# Side-chain changes in a nanobody against an ASCH domain-containing protein

The target is an ASCH domain-containing protein, or possibly one domain of it: MLYFAAVRRIARMGSMQPELSWPFEGEVFPQGLLAVVQKTVSAGEFPALTVIHDDEGDWLVSDGVHDPNDGASKLRHLHHVVDLDPSLARLATMPPGHVAWRATRYDVWTIEEWTYPDE

The starting binder is a nanobody (VHH): QLQLVESGGGLVQPGGSLRLSCEASGFNVHIFPMYWYRQAPGKQRELVAFISMVGITKYADSVKGRFTISRDNAKNTVYLQMNSLRPEDTAIYYCVTSVFRRGREIEYWGKGTPVTVSS

The predicted pose of the binder on its target:
């Protein structure tokens, strides 16, 4: 029990941003929070249509149209993506282990539980 | 346990049609990107069709207008409708999903269903 708890704590503390843990103060994305962002989204070429908050505390943002696994995603400060598309702001209260998705940039988000396929 | 099970392959004459099915277990197909790949003997695997979490579809140029990917969330199943089949479509067809985790693409593959198009 203590070994597993210590390992999980070390893995989380190995994050570049331990003070940026969910839940976020004020229900807003912290300025220093990094996310994996698909290139089309970070370049402003396509809206964010899928946002994952995984159970390891990472955030993934994709356009839901282009293949997200095409090797074009990069680490970005999430608040810059929110500046491009303020409709993402409300997702700051989305707990880990969830995905938000929508059909277009004008639709409301549908939020569901989400885990990696082997979990 | 995660499984992707393809079915519906077989022998068909040129100009014929087949519908492939991919029944998933251990995860929900509607919140993951889903792919059909194929591999002919002696050739590299190639992407045939993609359906995003939001239902947007994309196709390889060689199959556009002939193949249609679709999804039935209630049955947790992805389909590939193949029309106007050609001998060049002969291959083993694989149902695939993949995700990014910590900057790496992780792929999950079915065992495949063979399709033979010959006169």
């Amino acid at each position: 029990m203590l070994y597993f708890a210590a390992v999980r704590r070390i893995a989380r503390m190995g994050s570049m941003q331990p003070e940026l843990s969910w839940p976020f103060e004020g229900e807003v994305f912290p300025q220093g929070l990094l996310a994996v962002v698909q290139k089309t989204v970070s370049a402003g070429e396509f809206p964010a249509l899928t946002v994952i908050h995984d159970d390891e505390g990472d955030w993934l943002v994709s356009d839901g149209v282009h293949d997200p696994n095409d090797g074009a995603s990069k680490l970005r400060h999430l608040h810059h993506v929110v500046d491009l598309d303020p409709s993402l702001a409300r997702l700051a209260t989305m707990p880990p282990g969830h995905v938000a998705w929508r059909a277009t940039r004008y639709d409301v988000w549908t939020i569901e539980e989400w885990t990696y396929p082997d979990e | 346990q995660l499984q992707l099970v393809e079915s519906g392959g077989g022998l068909v004459q040129p100009g014929g049609s087949l519908r492939l099915s991919c029944e998933a277990s251990g995860f929900n197909v509607h919140i993951f990107p889903m792919y059909w790949y194929r591999q002919a003997p002696g050739k590299q695997r190639e992407l045939v069709a993609f359906i995003s979490m939001v239902g947007i579809t994309k196709y390889a140029d060689s199959v556009k207008g002939r193949f249609t990917i679709s999804r039935d969330n209630a049955k947790n199943t992805v389909y590939l409708q193949m029309n106007s089949l050609r001998p060049e479509d002969t291959a083993i067809y694989y149902c695939v999903t993949s995700v990014f985790r910590r900057g790496r693409e992780i792929e999950y593959w079915g065992k495949g269903t063979p399709v033979t198009v010959s006169s």

The site spans target strands, which present Leu49, Val99 and Trp101, and target loops, which include Glu56, Gly64 to Asn69, and Trp114 to Glu119. The nanobody meets it mainly through its three binding loops, CDR1, CDR2 and CDR3. Numbering is sequential along each chain and follows no antibody scheme.

All structures and outcomes here are computed, and none comes from an assay. Each variant makes one change to the working design, the best binder so far, and is compared with it.

## Leucine in place of Ile31

Ile31 in CDR1 rests against target Val99 and Trp114, and its backbone hydrogen-bonds to Trp114. According to the structural model, leucine here increases binding, and the change is carried forward.

Leu31 keeps the Trp114 interactions but leaves target Val99. Binder His30 gains contact with target Trp101, while binder Tyr108 loses target Asp118. Moving the side-chain branch away from the backbone may help CDR1 settle.

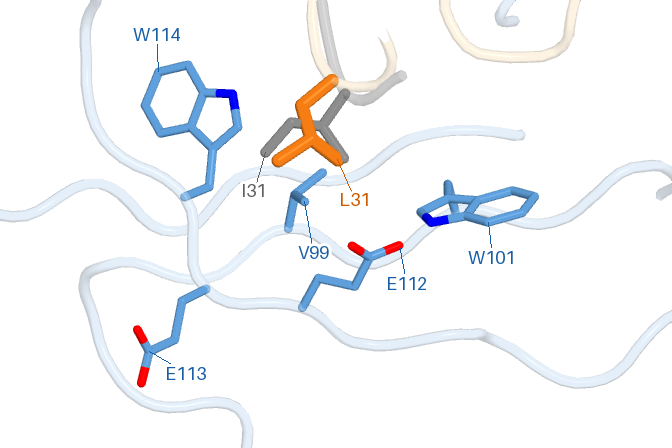
Binder Ile31 (gray) and its replacement leucine (orange), with target residues including Val99, Trp101 and Trp114 in blue. Here and below, any dashes link polar atoms that lie close in one sampled model; the description keeps to bonds found in a majority of the models.

## Tryptophan in place of Phe32

Phe32 in CDR1 lies against target Trp114 and Pro117. With tryptophan, the nanobody is predicted to be a far worse binder, so Phe32 stays.

The variant cannot be placed reliably on the target, leaving its contacts unknown. The larger ring may simply not fit.

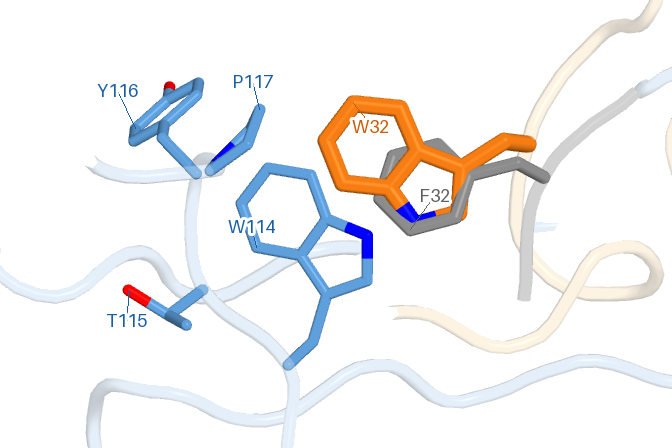
Tryptophan in place of binder Phe32, with target Trp114 through Pro117.

## Arginine in place of Tyr35

Tyr35 in CDR1 touches target Asp67 and hydrogen-bonds to it and to Asn69. For predicted binding, arginine is detrimental, and the working design keeps tyrosine.

Arg35 forms a salt bridge with target Asp67 but loses the packing and the bond to Asn69. A flexible charged chain apparently does not make up for a well-seated ring.

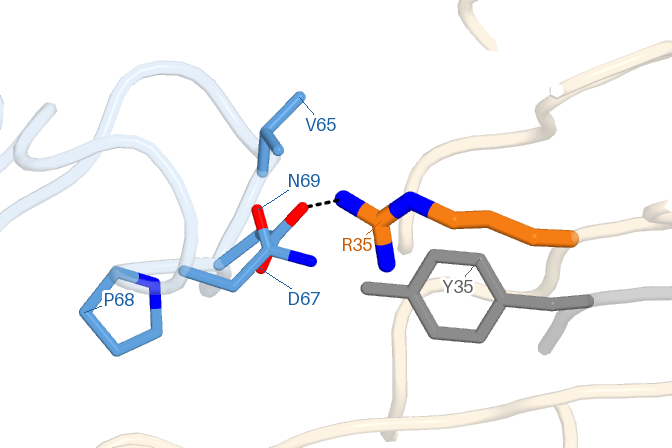
Arginine in place of binder Tyr35, near target Asp67, Pro68 and Asn69.

## Isoleucine in place of Val99

The binder's Val99, in CDR3, meets target Tyr116 and Pro117. Computed affinity falls with isoleucine, and valine is retained.

Ile99 touches target Trp114 and Tyr116 but no longer Pro117. Giving up the proline contact may cost more than the new contact returns.

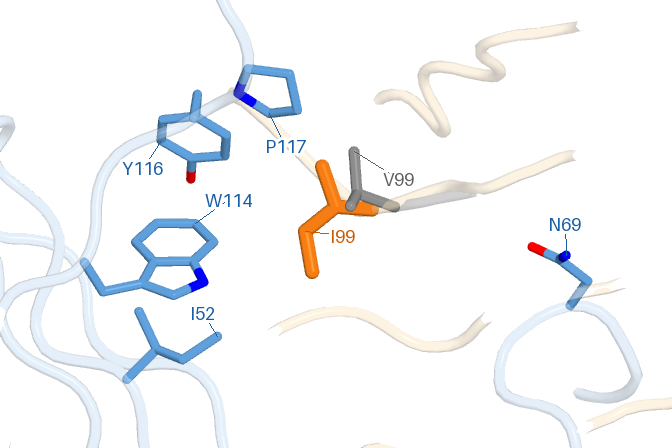
Isoleucine in place of binder Val99, near target Trp114, Tyr116 and Pro117.

## Leucine in place of Phe100

In the working design, Phe100 of CDR3 contacts target Val36, and its backbone hydrogen-bonds to target Tyr116. As far as modelled binding goes, leucine is neutral, and it is not adopted.

Leu100 only grazes target Val36, Leu60, Asn69 and Tyr116. That such light contact serves equally well suggests the aromatic ring contributes little.

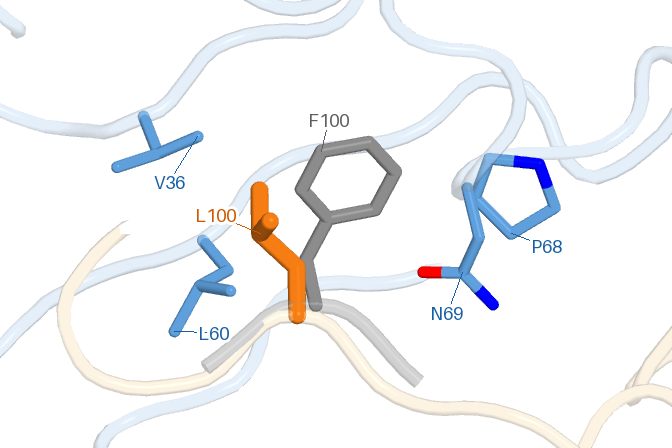
Leucine in place of binder Phe100, near target Val36, Leu60 and Asn69.

## Isoleucine in place of Thr97

Thr97 in CDR3 makes no consistent contact with the target. In the isoleucine variant, predicted recognition is about equal to that of the working design, which remains unchanged.

Ile97 reaches target Pro117, and binder Tyr108 now touches and hydrogen-bonds to target Asp118. The contacts do not explain why these additions bring no benefit.

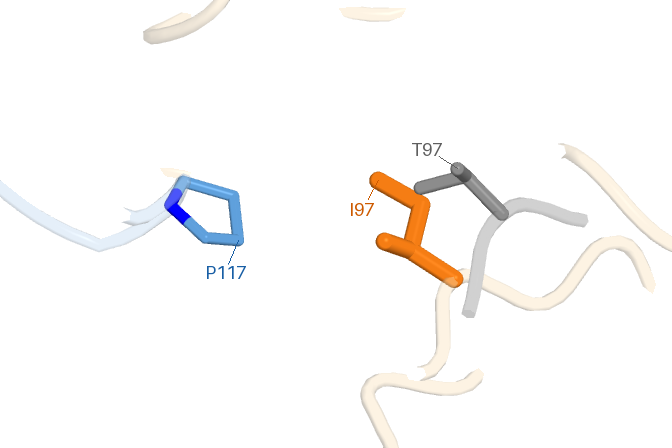
Isoleucine in place of binder Thr97, beside target Pro117.

## Asparagine in place of Ile56

Ile56 in CDR2 leans on target Val65. In the model, asparagine greatly increases binding, and it joins Leu31 in the working design.

Asn56 preserves the Val65 contact and adds a hydrogen bond to the backbone of target Gly64. The backbone of binder Leu2 also bonds to target Asp118. An amide probably suits this spot because it can pair with the exposed main chain while still covering the valine.

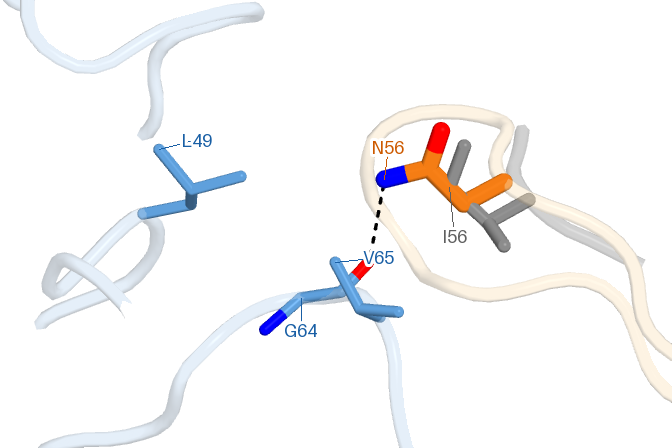
Asparagine in place of binder Ile56, near target Leu49, Gly64 and Val65.

## Valine in place of Tyr35

Binder Tyr35 now rests on target Asp67 and hydrogen-bonds to it. Valine is expected to make a worse binder and is set aside.

Val35 scarcely reaches target Asp67 and Asn69. Among other rearrangements, binder Ser98 loses its backbone bond to Asn69, and binder Val99 trades target Pro117 for Trp114. Together with the arginine result, this suggests that the position needs tyrosine's combination of ring and hydroxyl.

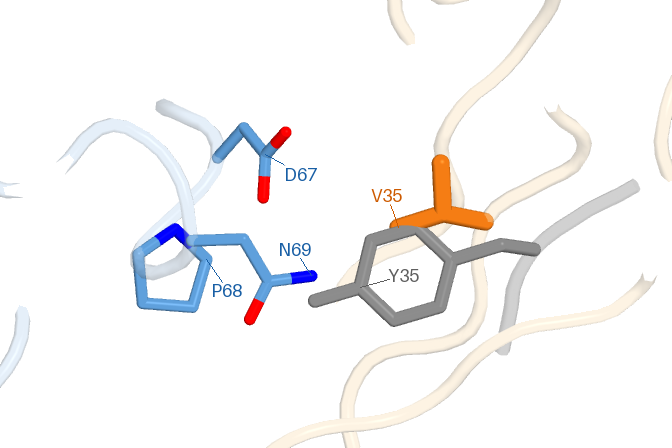
Valine in place of binder Tyr35, near target Asp67, Pro68 and Asn69.

## Serine in place of Arg101

Arg101 in CDR3 forms salt bridges with target Glu56 and Glu119 and lies along Tyr116. For predicted binding, serine is severely detrimental, so arginine remains.

Ser101 touches and hydrogen-bonds to target Tyr116, but the salt bridges vanish and the nanobody shifts on the target. Binder Arg102 also loses its bridge to Glu56. The long, positive side chain at position 101 probably anchors CDR3 to this acidic patch.

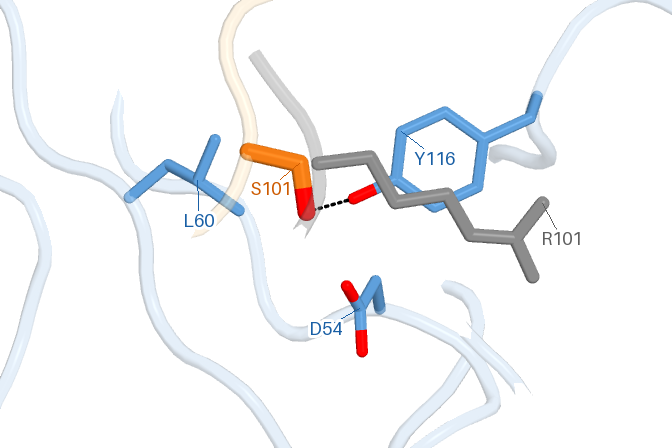
Serine in place of binder Arg101, with the earlier binder overlaid on the new pose near target Asp54, Leu60 and Tyr116.

## Methionine in place of Phe50

Phe50 in CDR2 covers target His66, Asp67 and Pro68. Modelled affinity drops with methionine, and the change is not kept.

Met50 still meets His66 and Asp67 but misses Pro68. A flat, rigid ring seems to cover this target loop better than a narrow, flexible chain.

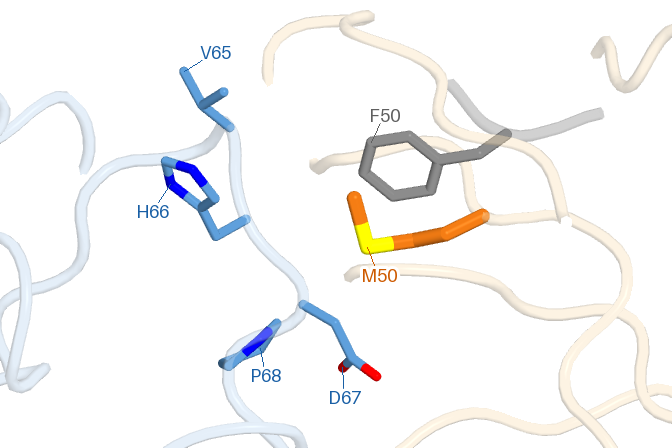
Methionine in place of binder Phe50, beside target Val65 through Pro68.

## Phenylalanine in place of Val99

Binder Val99 still sits against target Tyr116 and Pro117. As far as computed binding goes, phenylalanine is neutral, so valine stays.

Phe99 keeps the same partners. Elsewhere, binder Phe100 gains target Asn69, while binder Tyr108 loses target Pro117 and binder Leu2 loses its bond to Asp118. Since this larger residue is tolerated, isoleucine's penalty more likely reflects shape and the lost proline contact than size.

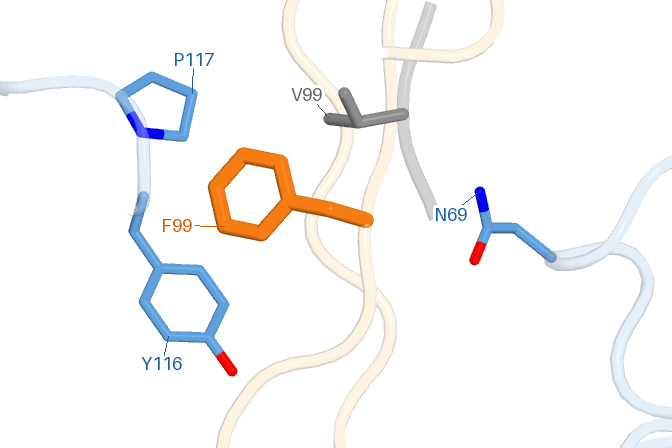
Phenylalanine in place of binder Val99, near target Asn69, Tyr116 and Pro117.

## Isoleucine in place of Phe32

The ring of binder Phe32 contacts target Trp114 and Pro117. In the isoleucine variant, predicted recognition is far poorer than in the working design, which keeps phenylalanine.

Ile32 holds Pro117 but loses Trp114, and neighbouring binder Pro33 parts from target Pro68. With tryptophan also strongly disfavored, the site appears to need a ring of phenylalanine's size.

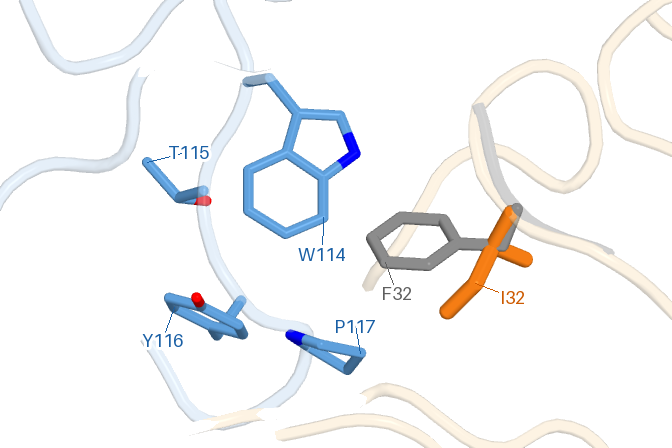
Isoleucine in place of binder Phe32, with target Trp114 through Pro117.

## Threonine in place of Phe100

Binder Phe100 at this stage touches only target Val36. According to the model, threonine increases binding, and it enters the working design.

Thr100 lies against target Leu60 and hydrogen-bonds to Asn69 through both backbone and side chain. Binder Glu105 gains a bond to the backbone of target Gly71, and binder Tyr108 replaces binder Leu2 in bonding to target Asp118. Because leucine is neutral here, the benefit plausibly comes from polar pairing more than from removing the ring.

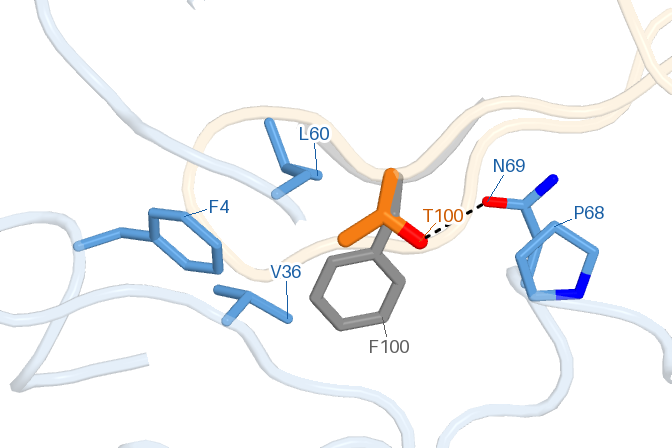
Threonine in place of binder Phe100, near target Val36, Leu60 and Asn69.

## Serine in place of Asn56

Binder Asn56 bonds to the backbone of target Gly64 and touches Val65. Serine is predicted to give a worse binder, so asparagine is retained.

Ser56 keeps the hydrogen bond but loses Val65. The links from binder Tyr108 to target Asp118 also disappear, as does the bond from binder Glu105 to target Gly71. Isoleucine offers only packing and serine only bonding, so asparagine probably leads by supplying both.

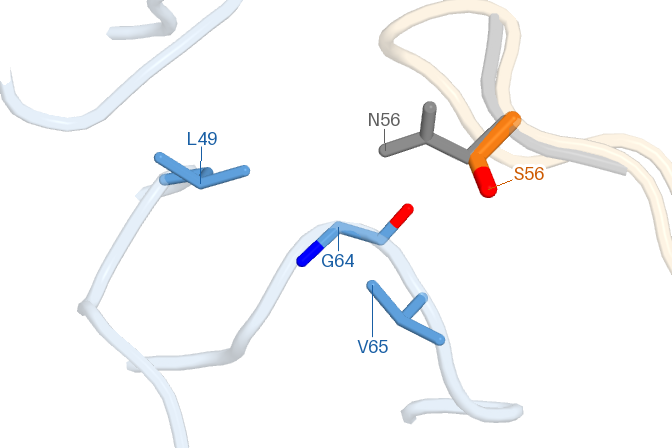
Serine in place of binder Asn56, near target Leu49, Gly64 and Val65.

## Lysine in place of Arg101

Binder Arg101 pairs with target Glu56 and Glu119 while resting on Tyr116. For modelled binding, lysine is detrimental, and arginine stays.

Lys101 retains Tyr116 and Glu119 but not Glu56. Keeping the charge likely explains why the penalty is smaller than serine's, while arginine's broad guanidinium group seems necessary to span the glutamates.

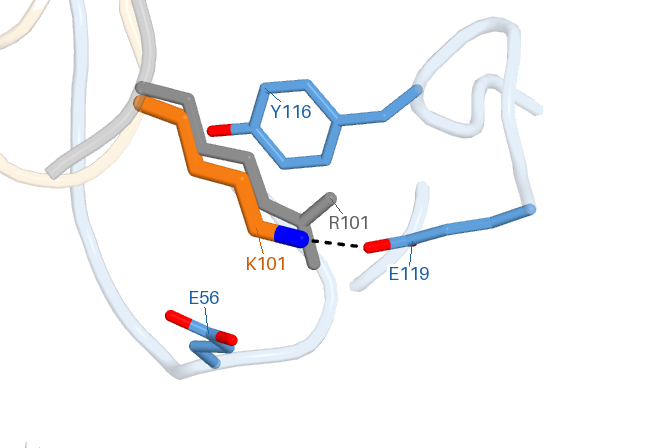
Lysine in place of binder Arg101, near target Glu56, Tyr116 and Glu119.

## Asparagine in place of Val54

Val54 in CDR2 nestles among target Leu49, Gly64 and Trp101. Predicted affinity falls sharply with asparagine, and the working design is unchanged.

Asn54 touches Gly64 and bonds to the backbone of target Arg102, but leaves Leu49 and Trp101. Nearby, binder Asn56 loses its bond to Gly64, and binder Lys58 loses target Val65. A polar amide in this hydrophobic patch probably unsettles CDR2.

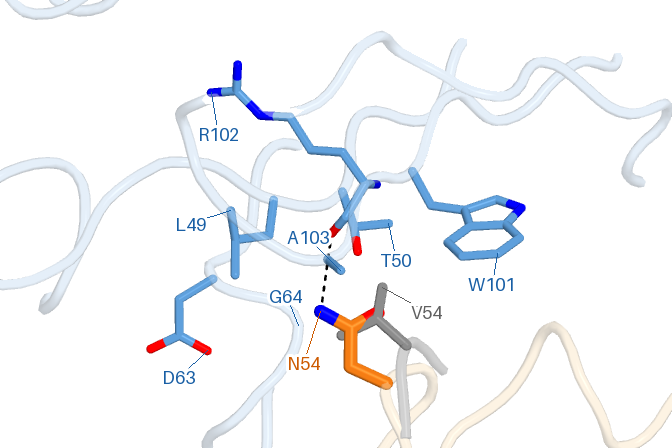
Asparagine in place of binder Val54, near target Leu49, Gly64, Trp101 and Arg102.

## Leucine in place of Glu105

Glu105 in CDR3 touches target Asn69 and Gly71 and bonds to the glycine's backbone. As far as predicted binding goes, leucine makes little difference, and it is not carried forward.

Leu105 contacts only Asn69. Binder Ser98 exchanges packing for a side-chain hydrogen bond to that residue, binder Arg104 gains target Phe4, and binder Thr100 loses target Leu60. These gains and losses may roughly cancel.

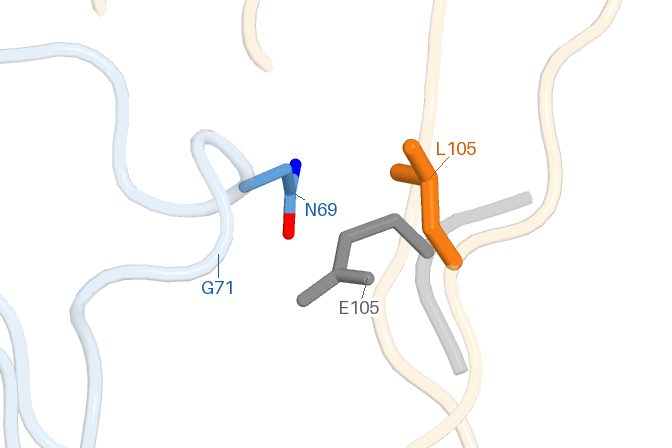
Leucine in place of binder Glu105, beside target Asn69 and Gly71.

## The design with Leu31, Asn56 and Thr100

The best design of the series carries these three changes: QLQLVESGGGLVQPGGSLRLSCEASGFNVHLFPMYWYRQAPGKQRELVAFISMVGNTKYADSVKGRFTISRDNAKNTVYLQMNSLRPEDTAIYYCVTSVTRRGREIEYWGKGTPVTVSS

It is predicted to bind far better than the starting nanobody, and its interface is modelled with confidence.

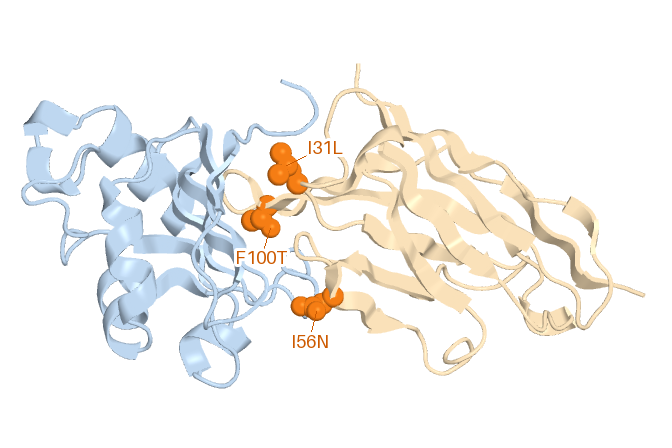
The whole final complex, with the target in pale blue, the binder in pale orange and the side chains that differ from the start as orange spheres.

## What the target wants from a binder

Around target Trp114 to Pro117, the predictions favor closely fitted hydrophobic residues: leucine over isoleucine at binder position 31, phenylalanine at 32, and valine or phenylalanine over isoleucine at 99. Target Glu56 and Glu119 are best served by arginine at binder position 101.

Along the target loop from Gly64 to Asn69, they favor the rings of binder Tyr35 and Phe50, together with Asn56 and Thr100, which combine packing with hydrogen bonding. Binder position 54, facing target Leu49 and Trp101, is best kept hydrophobic.

The predictions argue most strongly against tryptophan or isoleucine at binder position 32, asparagine at 54 and serine at 101. Positions 97 and 105 tolerate the hydrophobic replacements tried but gain nothing from them. Overall, the models favor adding hydrogen bonds where the important packing and salt bridges can be preserved.